# A helical minibinder against a phage protein

The target is a phage protein, or possibly one domain of it: MSRNIENTRIDKAEYKRIMTNRINEVLESEKGTDFNALIFKGYIEKNGANNLVLSLNQEGHRVITPYGTRKWLTTDIREWVLREENQKNINKDLADIVITMINYTGKASFEQRLFRSMKKVFKL

The starting design is a 67-residue minibinder: MPNETDPEKYIRALIRINARFFVAMRKPPPPGMSRKEKALSILDELEKNLAPRPAAFVRRLKAAIRQ

Folding the sequences together gives this model.
């Protein structure tokens, strides 16, 4: 006999359904087509920073520096997402999801990703 | 009319808690407040409006910060 709180565990299939629906909802609600939207939506649509960086570079996007241009790196995605100006110009729920996920790239479930992200925030 | 289920609420709460905490902790604390004090203050505020399961998660995080 288990306590009612312990009996509310989300099985893997239900968790996946919930996250799929949530992600689709926030992607649909963000109507922007500007570069900022490309980054935030692309993080999800490309399933992480590695695939997003590859897509950006293949499409000819470059990082502009005082010394010239260079290809995008995954750290550039992180810095972009964490800049407050960019967060203000995107759907807040979408931003919350991407901010939560950006510091974790493992193969664990989404819930485990959230836990690891929370641990990283704790270390600050 | 269907409402958001308890699992959906839990997941949304965890996402919001993590994002708000992470973003807030990137700014320095006000003068006279330690980083630990700022962290605990943010989490105390968030905990008061949470259902039991996400509140318990926040309490575990606060305990880890106090360590």
């Amino acid at each position: 006999m288990s306590r009612n709180i312990e009996n509310t565990r989300i099985d893997k299939a239900e968790y996946k359904r919930i996250m799929t629906n949530r992600i689709n909802e926030v992607l649909e609600s963000e109507k922007g087509t500007d570069f900022n939207a490309l980054i935030f939506k692309g993080y999800i649509e490309k399933n992480g920073a590695n695939n997003l960086v590859l897509s950006l570079n293949q499409e000819g996007h470059r990082v502009i520096t005082p010394y010239g241009t260079r290809k995008w790196l995954t750290t550039d995605i992180r810095e972009w997402v964490l800049r407050e100006e960019n967060q203000k110009n995107i759907n807040k729920d979408l931003a919350d999801i991407v901010i939560t996920m950006i510091n974790y790239t493992g193969k664990a479930s989404f819930e485990q990703r959230l836990f690891r992200s929370m641990k990283k925030v704790f270390k600050l | 009319m269907p409402n958001e289920t308890d699992p959906e609420k839990y997941i949304r709460a965890l996402i919001r808690i993590n994002a708000r905490f992470f973003v807030a902790m990137r700014k320095p604390p006000p003068p006279g407040m330690s980083r630990k004090e700022k962290a605990l203050s943010i989490l105390d505020e968030l905990e008061k409006n949470l259902a039991p399961r996400p509140a318990a998660f926040v309490r575990r995080l606060k305990a880890a910060i106090r360590q």

The binder's first helix supplies most of the interface, running from target I10 and I18, past D96, I99 and T100, to L82 and V121. Helix 2 reaches the target's C-terminus, and helix 3 rests against target F115 and F122. All structures and binding outcomes here are predictions, with no affinity measurements behind them. Each mutant is built on and compared with the best design so far, called the current lead.

## The nonpolar faces of helices 1 and 3

The first mutation is F22E, in helix 1, where the binder's phenylalanine lies against target L82, N103 and V121. The mutant is a poorer predicted binder, and the starting design stays. No reliable bound arrangement emerges, probably because a carboxylate gives up its water here and gains no charged partner.

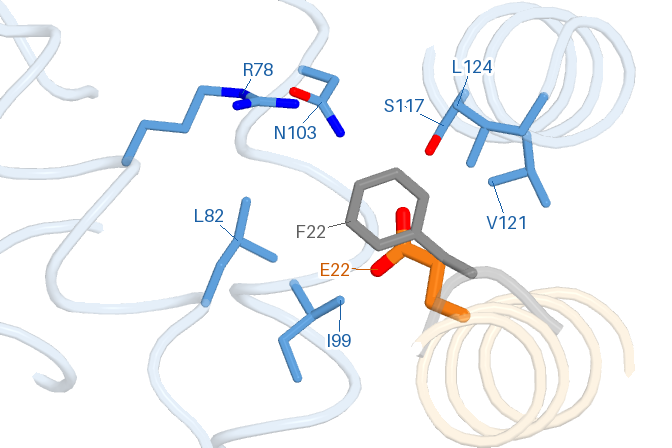
F22E overlaid on the earlier pose near target L82, N103 and V121, with the old side chain gray, the new one orange and target residues blue. The close-ups each come from a single predicted structure, whose polar contacts are dashed; the description keeps to bonds found in a majority of the models.

L61V shortens a helix 3 leucine that only grazes target M118. This gives a better predicted binder, which becomes the current lead. Valine contacts both target F115 and M118, and binder R20 gains a salt bridge to target D96. The more compact side chain may let the helix settle closer.

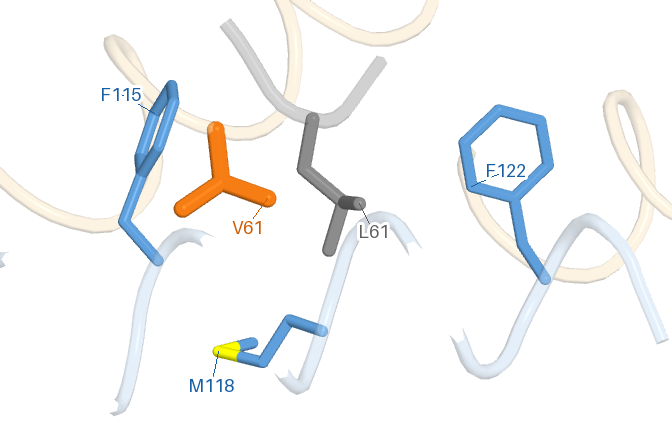
L61V with target F115, M118 and F122.

## Polar contacts along helices 1 and 2

E8S+R16M changes two helix 1 residues: E8 touches target I18, and R16 forms salt bridges with target D93 and D96. The pair makes a far poorer predicted binder, with no dependable pose, and is dropped. Losing the salt bridges is a plausible cause, but this mutant cannot separate the two mutations.

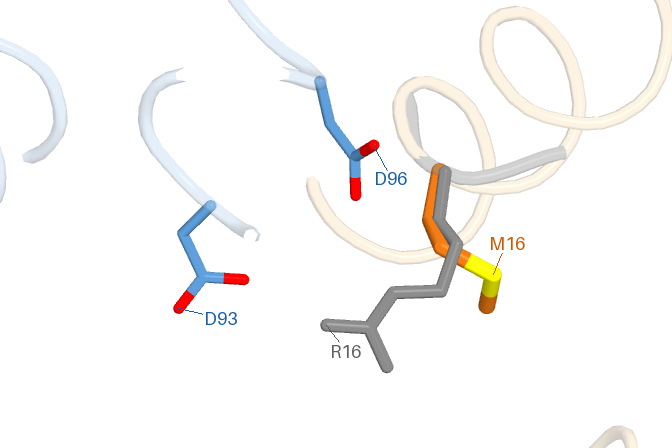
R16M overlaid on the earlier pose, with target D93 and D96.

In helix 2, R35W replaces an arginine that hydrogen-bonds to the backbone of target V121 and F122 and touches F122 and L124. Predicted binding is essentially unchanged, so the current lead stays. Tryptophan makes no lasting target contact, which suggests that the arginine's interactions are dispensable.

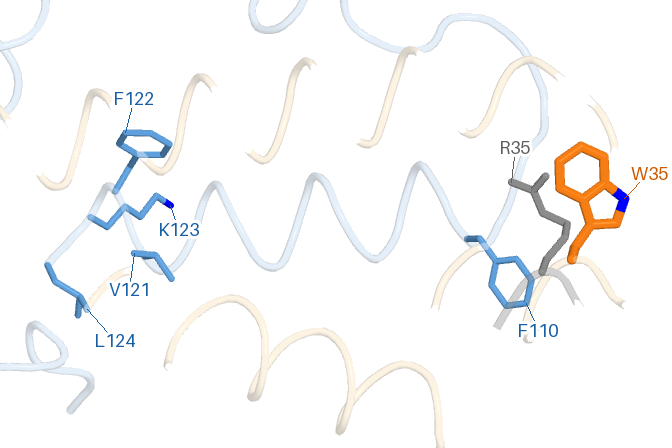
R35W with target V121, F122, K123 and L124.

## Close packing along helix 1 and beside it

A19Q lengthens a helix 1 alanine whose methyl group meets target D96 and I99. The result is a far poorer predicted binder and is set aside. Its placement is uncertain; the helix probably approaches too closely here to leave room for glutamine.

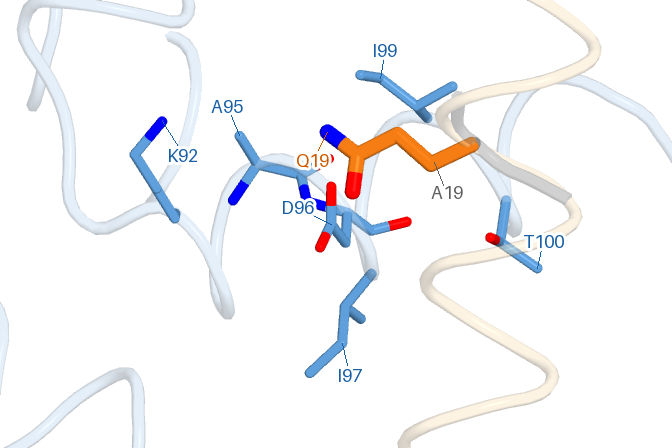
A19Q overlaid on the earlier pose, with target D96, I99 and T100.

I11R alters a helix 1 isoleucine nestled among target I10, I18 and F110. This mutant is also a far poorer predicted binder, without a trustworthy pose, and I11 stays. A long, charged side chain is likely a bad match for three hydrophobic neighbors.

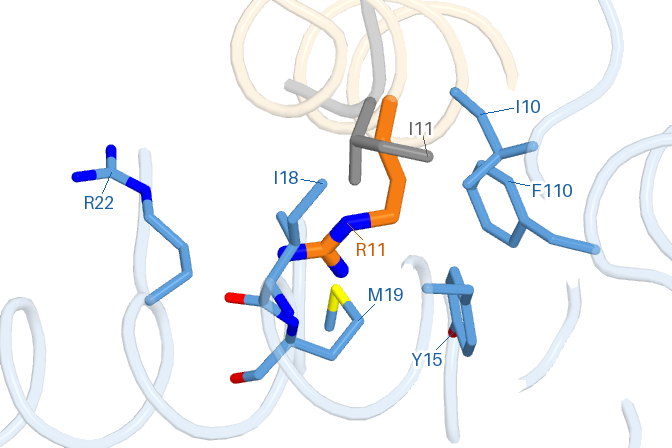
I11R overlaid on the earlier pose, with target I10, I18, R22 and F110.

R53V+F57L changes a loop arginine that hydrogen-bonds to the backbone of target T8, and a helix 3 phenylalanine that covers target L114, F115 and M118. A far poorer predicted binder results, and neither mutation is kept. No bound position is established. The lost hydrogen bond, the smaller nonpolar surface or both could be responsible.

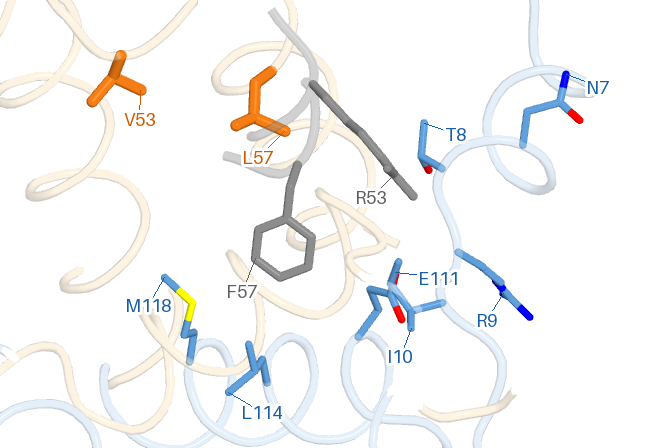
R53V+F57L overlaid on the earlier pose, with target T8, L114 and M118.

In F21Y+R35A, the helix 1 ring that touches target M118 and V121 gains a hydroxyl, while the arginine bonded to the target's C-terminal backbone becomes alanine. The mutant is a far poorer predicted binder, cannot be placed reliably and is discarded. Since R35W is tolerated, suspicion falls on a hydroxyl buried without a partner, although alanine at 35 is never tested alone.

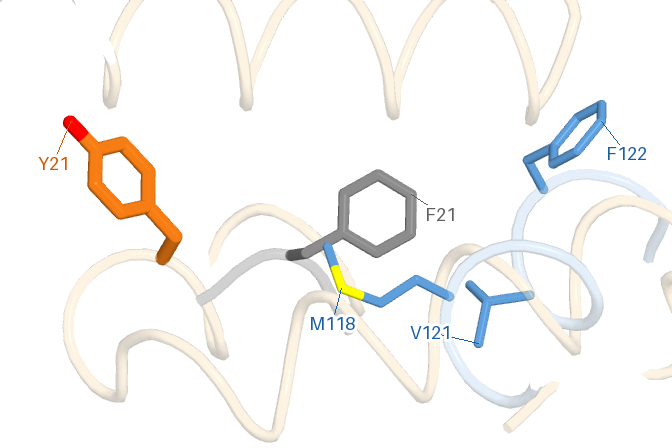
F21Y overlaid on the earlier pose, with target M118, V121 and F122.

A19P returns to the alanine facing target D96 and I99. It yields a far poorer predicted binder with no settled pose, and alanine stays. Proline lacks the amide hydrogen needed within a helix, and its ring adds bulk. Both substitutions at 19 are consistent with a need for a small, helix-friendly residue.

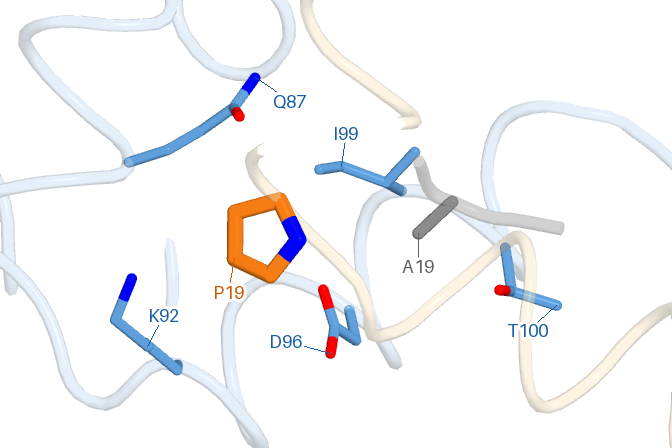
A19P overlaid on the earlier pose, with target D96, I99 and T100.

## The two ends of the helix 1 interface

F22M exchanges the ring against target L82, N103 and V121 for a flexible, unbranched side chain. The mutant is a better predicted binder and becomes the current lead, retaining L61V. Methionine keeps those contacts and adds target I99. Binder N18 gains a hydrogen bond to target S117, while R20 loses its salt bridge and V23 its contact with target I99. Unlike glutamate, methionine stays nonpolar, and it may follow this surface more closely than a rigid ring.

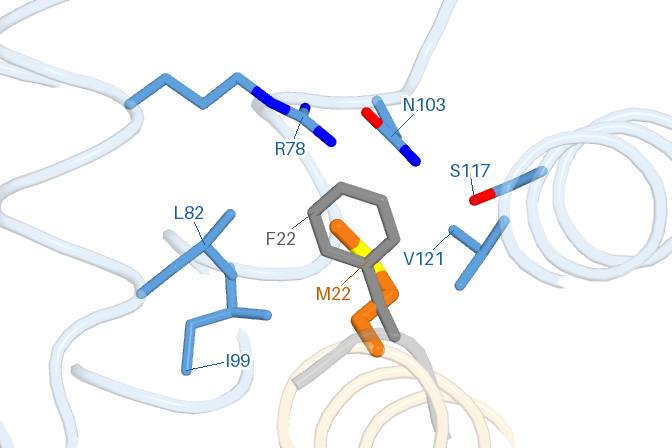
F22M with target L82, I99, N103 and V121.

L14D puts aspartate in place of a helix 1 leucine lying on target F110 and L114. This is a far poorer predicted binder and is not kept. The pose becomes unreliable, as might be expected when a short, charged group replaces a hydrophobic contact.

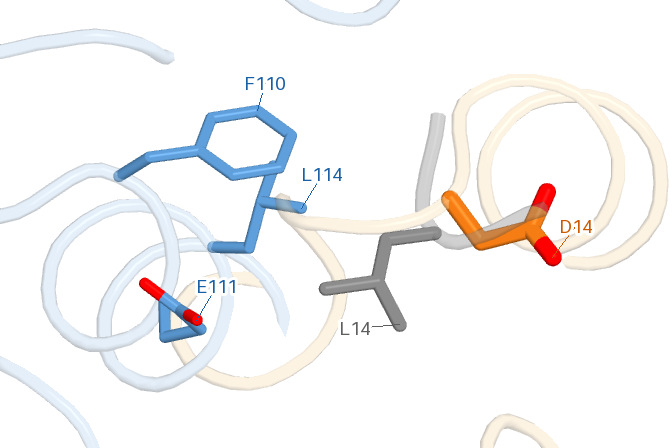
L14D overlaid on the earlier pose, with target F110, E111 and L114.

E8L replaces the glutamate that touches target I18. The mutant proves a far poorer predicted binder, with an uncertain pose, and E8 stays. The contacts do not explain this, since leucine should suit an isoleucine neighbor. Glutamate might help through the nearby target R17 or by stabilizing the start of its helix. The result also cautions against blaming R16M alone for the earlier double mutant.

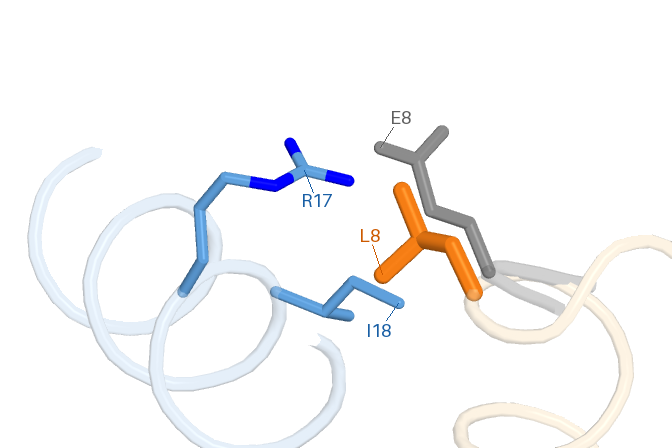
E8L overlaid on the earlier pose, with target R17 and I18.

M22K changes the methionine among target L82, I99, N103 and V121. Lysine makes a far poorer predicted binder, lacking a credible pose, so methionine remains. The two side chains are similarly long and flexible, which points to charge as the problem. Together with F22E, this suggests that the site accepts neither sign.

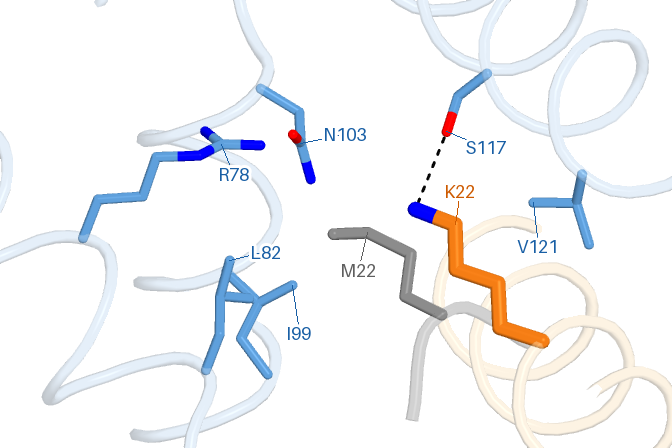
M22K with target R78, L82, I99 and V121.

## Helix 3 and the patch around target E111

R59E+I65V makes two changes in helix 3, where R59 has no persistent target contact and I65 touches target F122. The mutant is a better predicted binder, and both mutations join the current lead. E59 likewise makes no lasting contact, and V65 still meets F122. Elsewhere, binder Y10 gains a hydrogen bond to target E111, L14 touches that same residue, and R20 hydrogen-bonds to target Q87. A few contacts disappear, including R35's hydrogen bond to target L124. The effect may be indirect, and this mutant alone cannot assign it to either mutation.

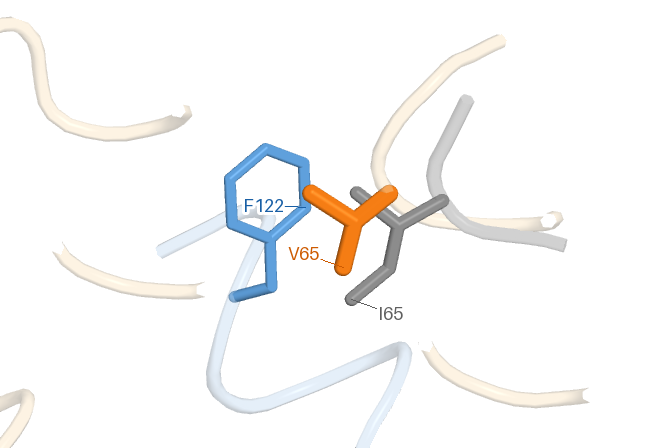
I65V with target F122.

L14D is now tested in this background, where the leucine touches target E111 as well as F110 and L114. Again the mutant is a far poorer predicted binder without a reliable pose, and leucine stays. Repulsion from E111 may add to the cost of lost hydrophobic packing.

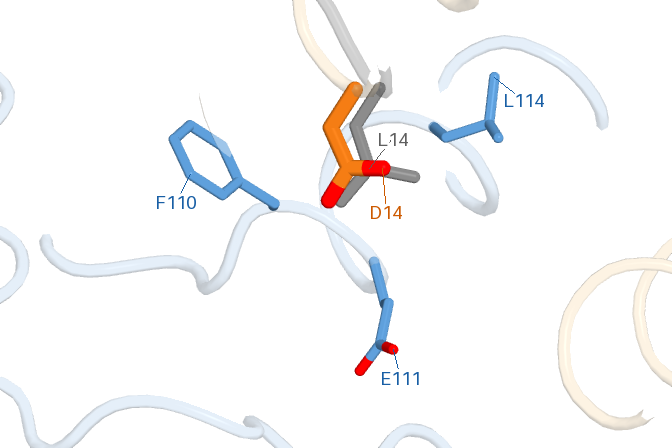
L14D with target F110, E111 and L114.

V65I restores isoleucine in place of the valine against target F122, leaving E59 in place. It is an equally good predicted binder, or nearly so, and the current lead is retained. Isoleucine keeps the F122 contact, and binder P7 gains one with target I5. Because either residue serves at 65, R59E probably accounts for the earlier gain. Direct contacts do not explain why, though reversing a charge on this arginine-rich binder could alter its stability or long-range electrostatics.

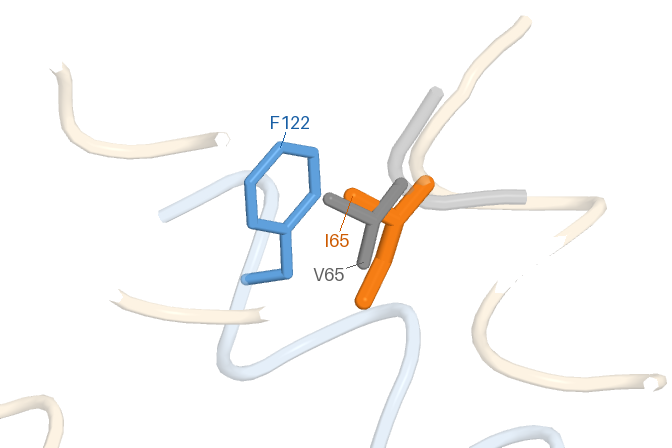
V65I with target F122.

## What this target wants from a binder

The best design carries F22M+R59E+L61V+I65V and is a far better predicted binder than the start, with a confidently modelled interface. Its sequence is: MPNETDPEKYIRALIRINARFMVAMRKPPPPGMSRKEKALSILDELEKNLAPRPAAFVERVKAAVRQ

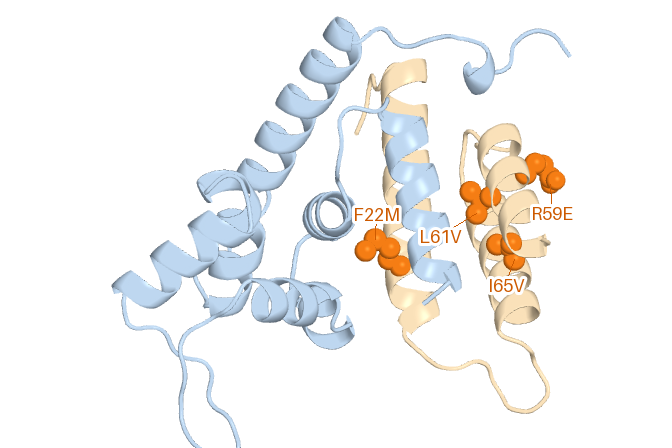
The final complex, with the target pale blue, the binder pale orange and side chains that differ from the start as orange spheres.

The predictions favor a hydrophobic stripe along binder helix 1: I11 and L14 around target F110, a small alanine at 19 against target D96 and I99, and methionine over phenylalanine at 22. On helix 3 they favor valine over leucine at 61, facing target F115 and M118, and accept valine or isoleucine at 65.

Among polar positions, they favor keeping E8 and probably placing glutamate at 59, while 35 tolerates tryptophan. R16, F21, R53 and F57 are prudent to retain, although each is changed only in a double mutant. The modelled liabilities to avoid are charge at 11, 14 or 22, glutamine or proline at 19, and leucine at 8.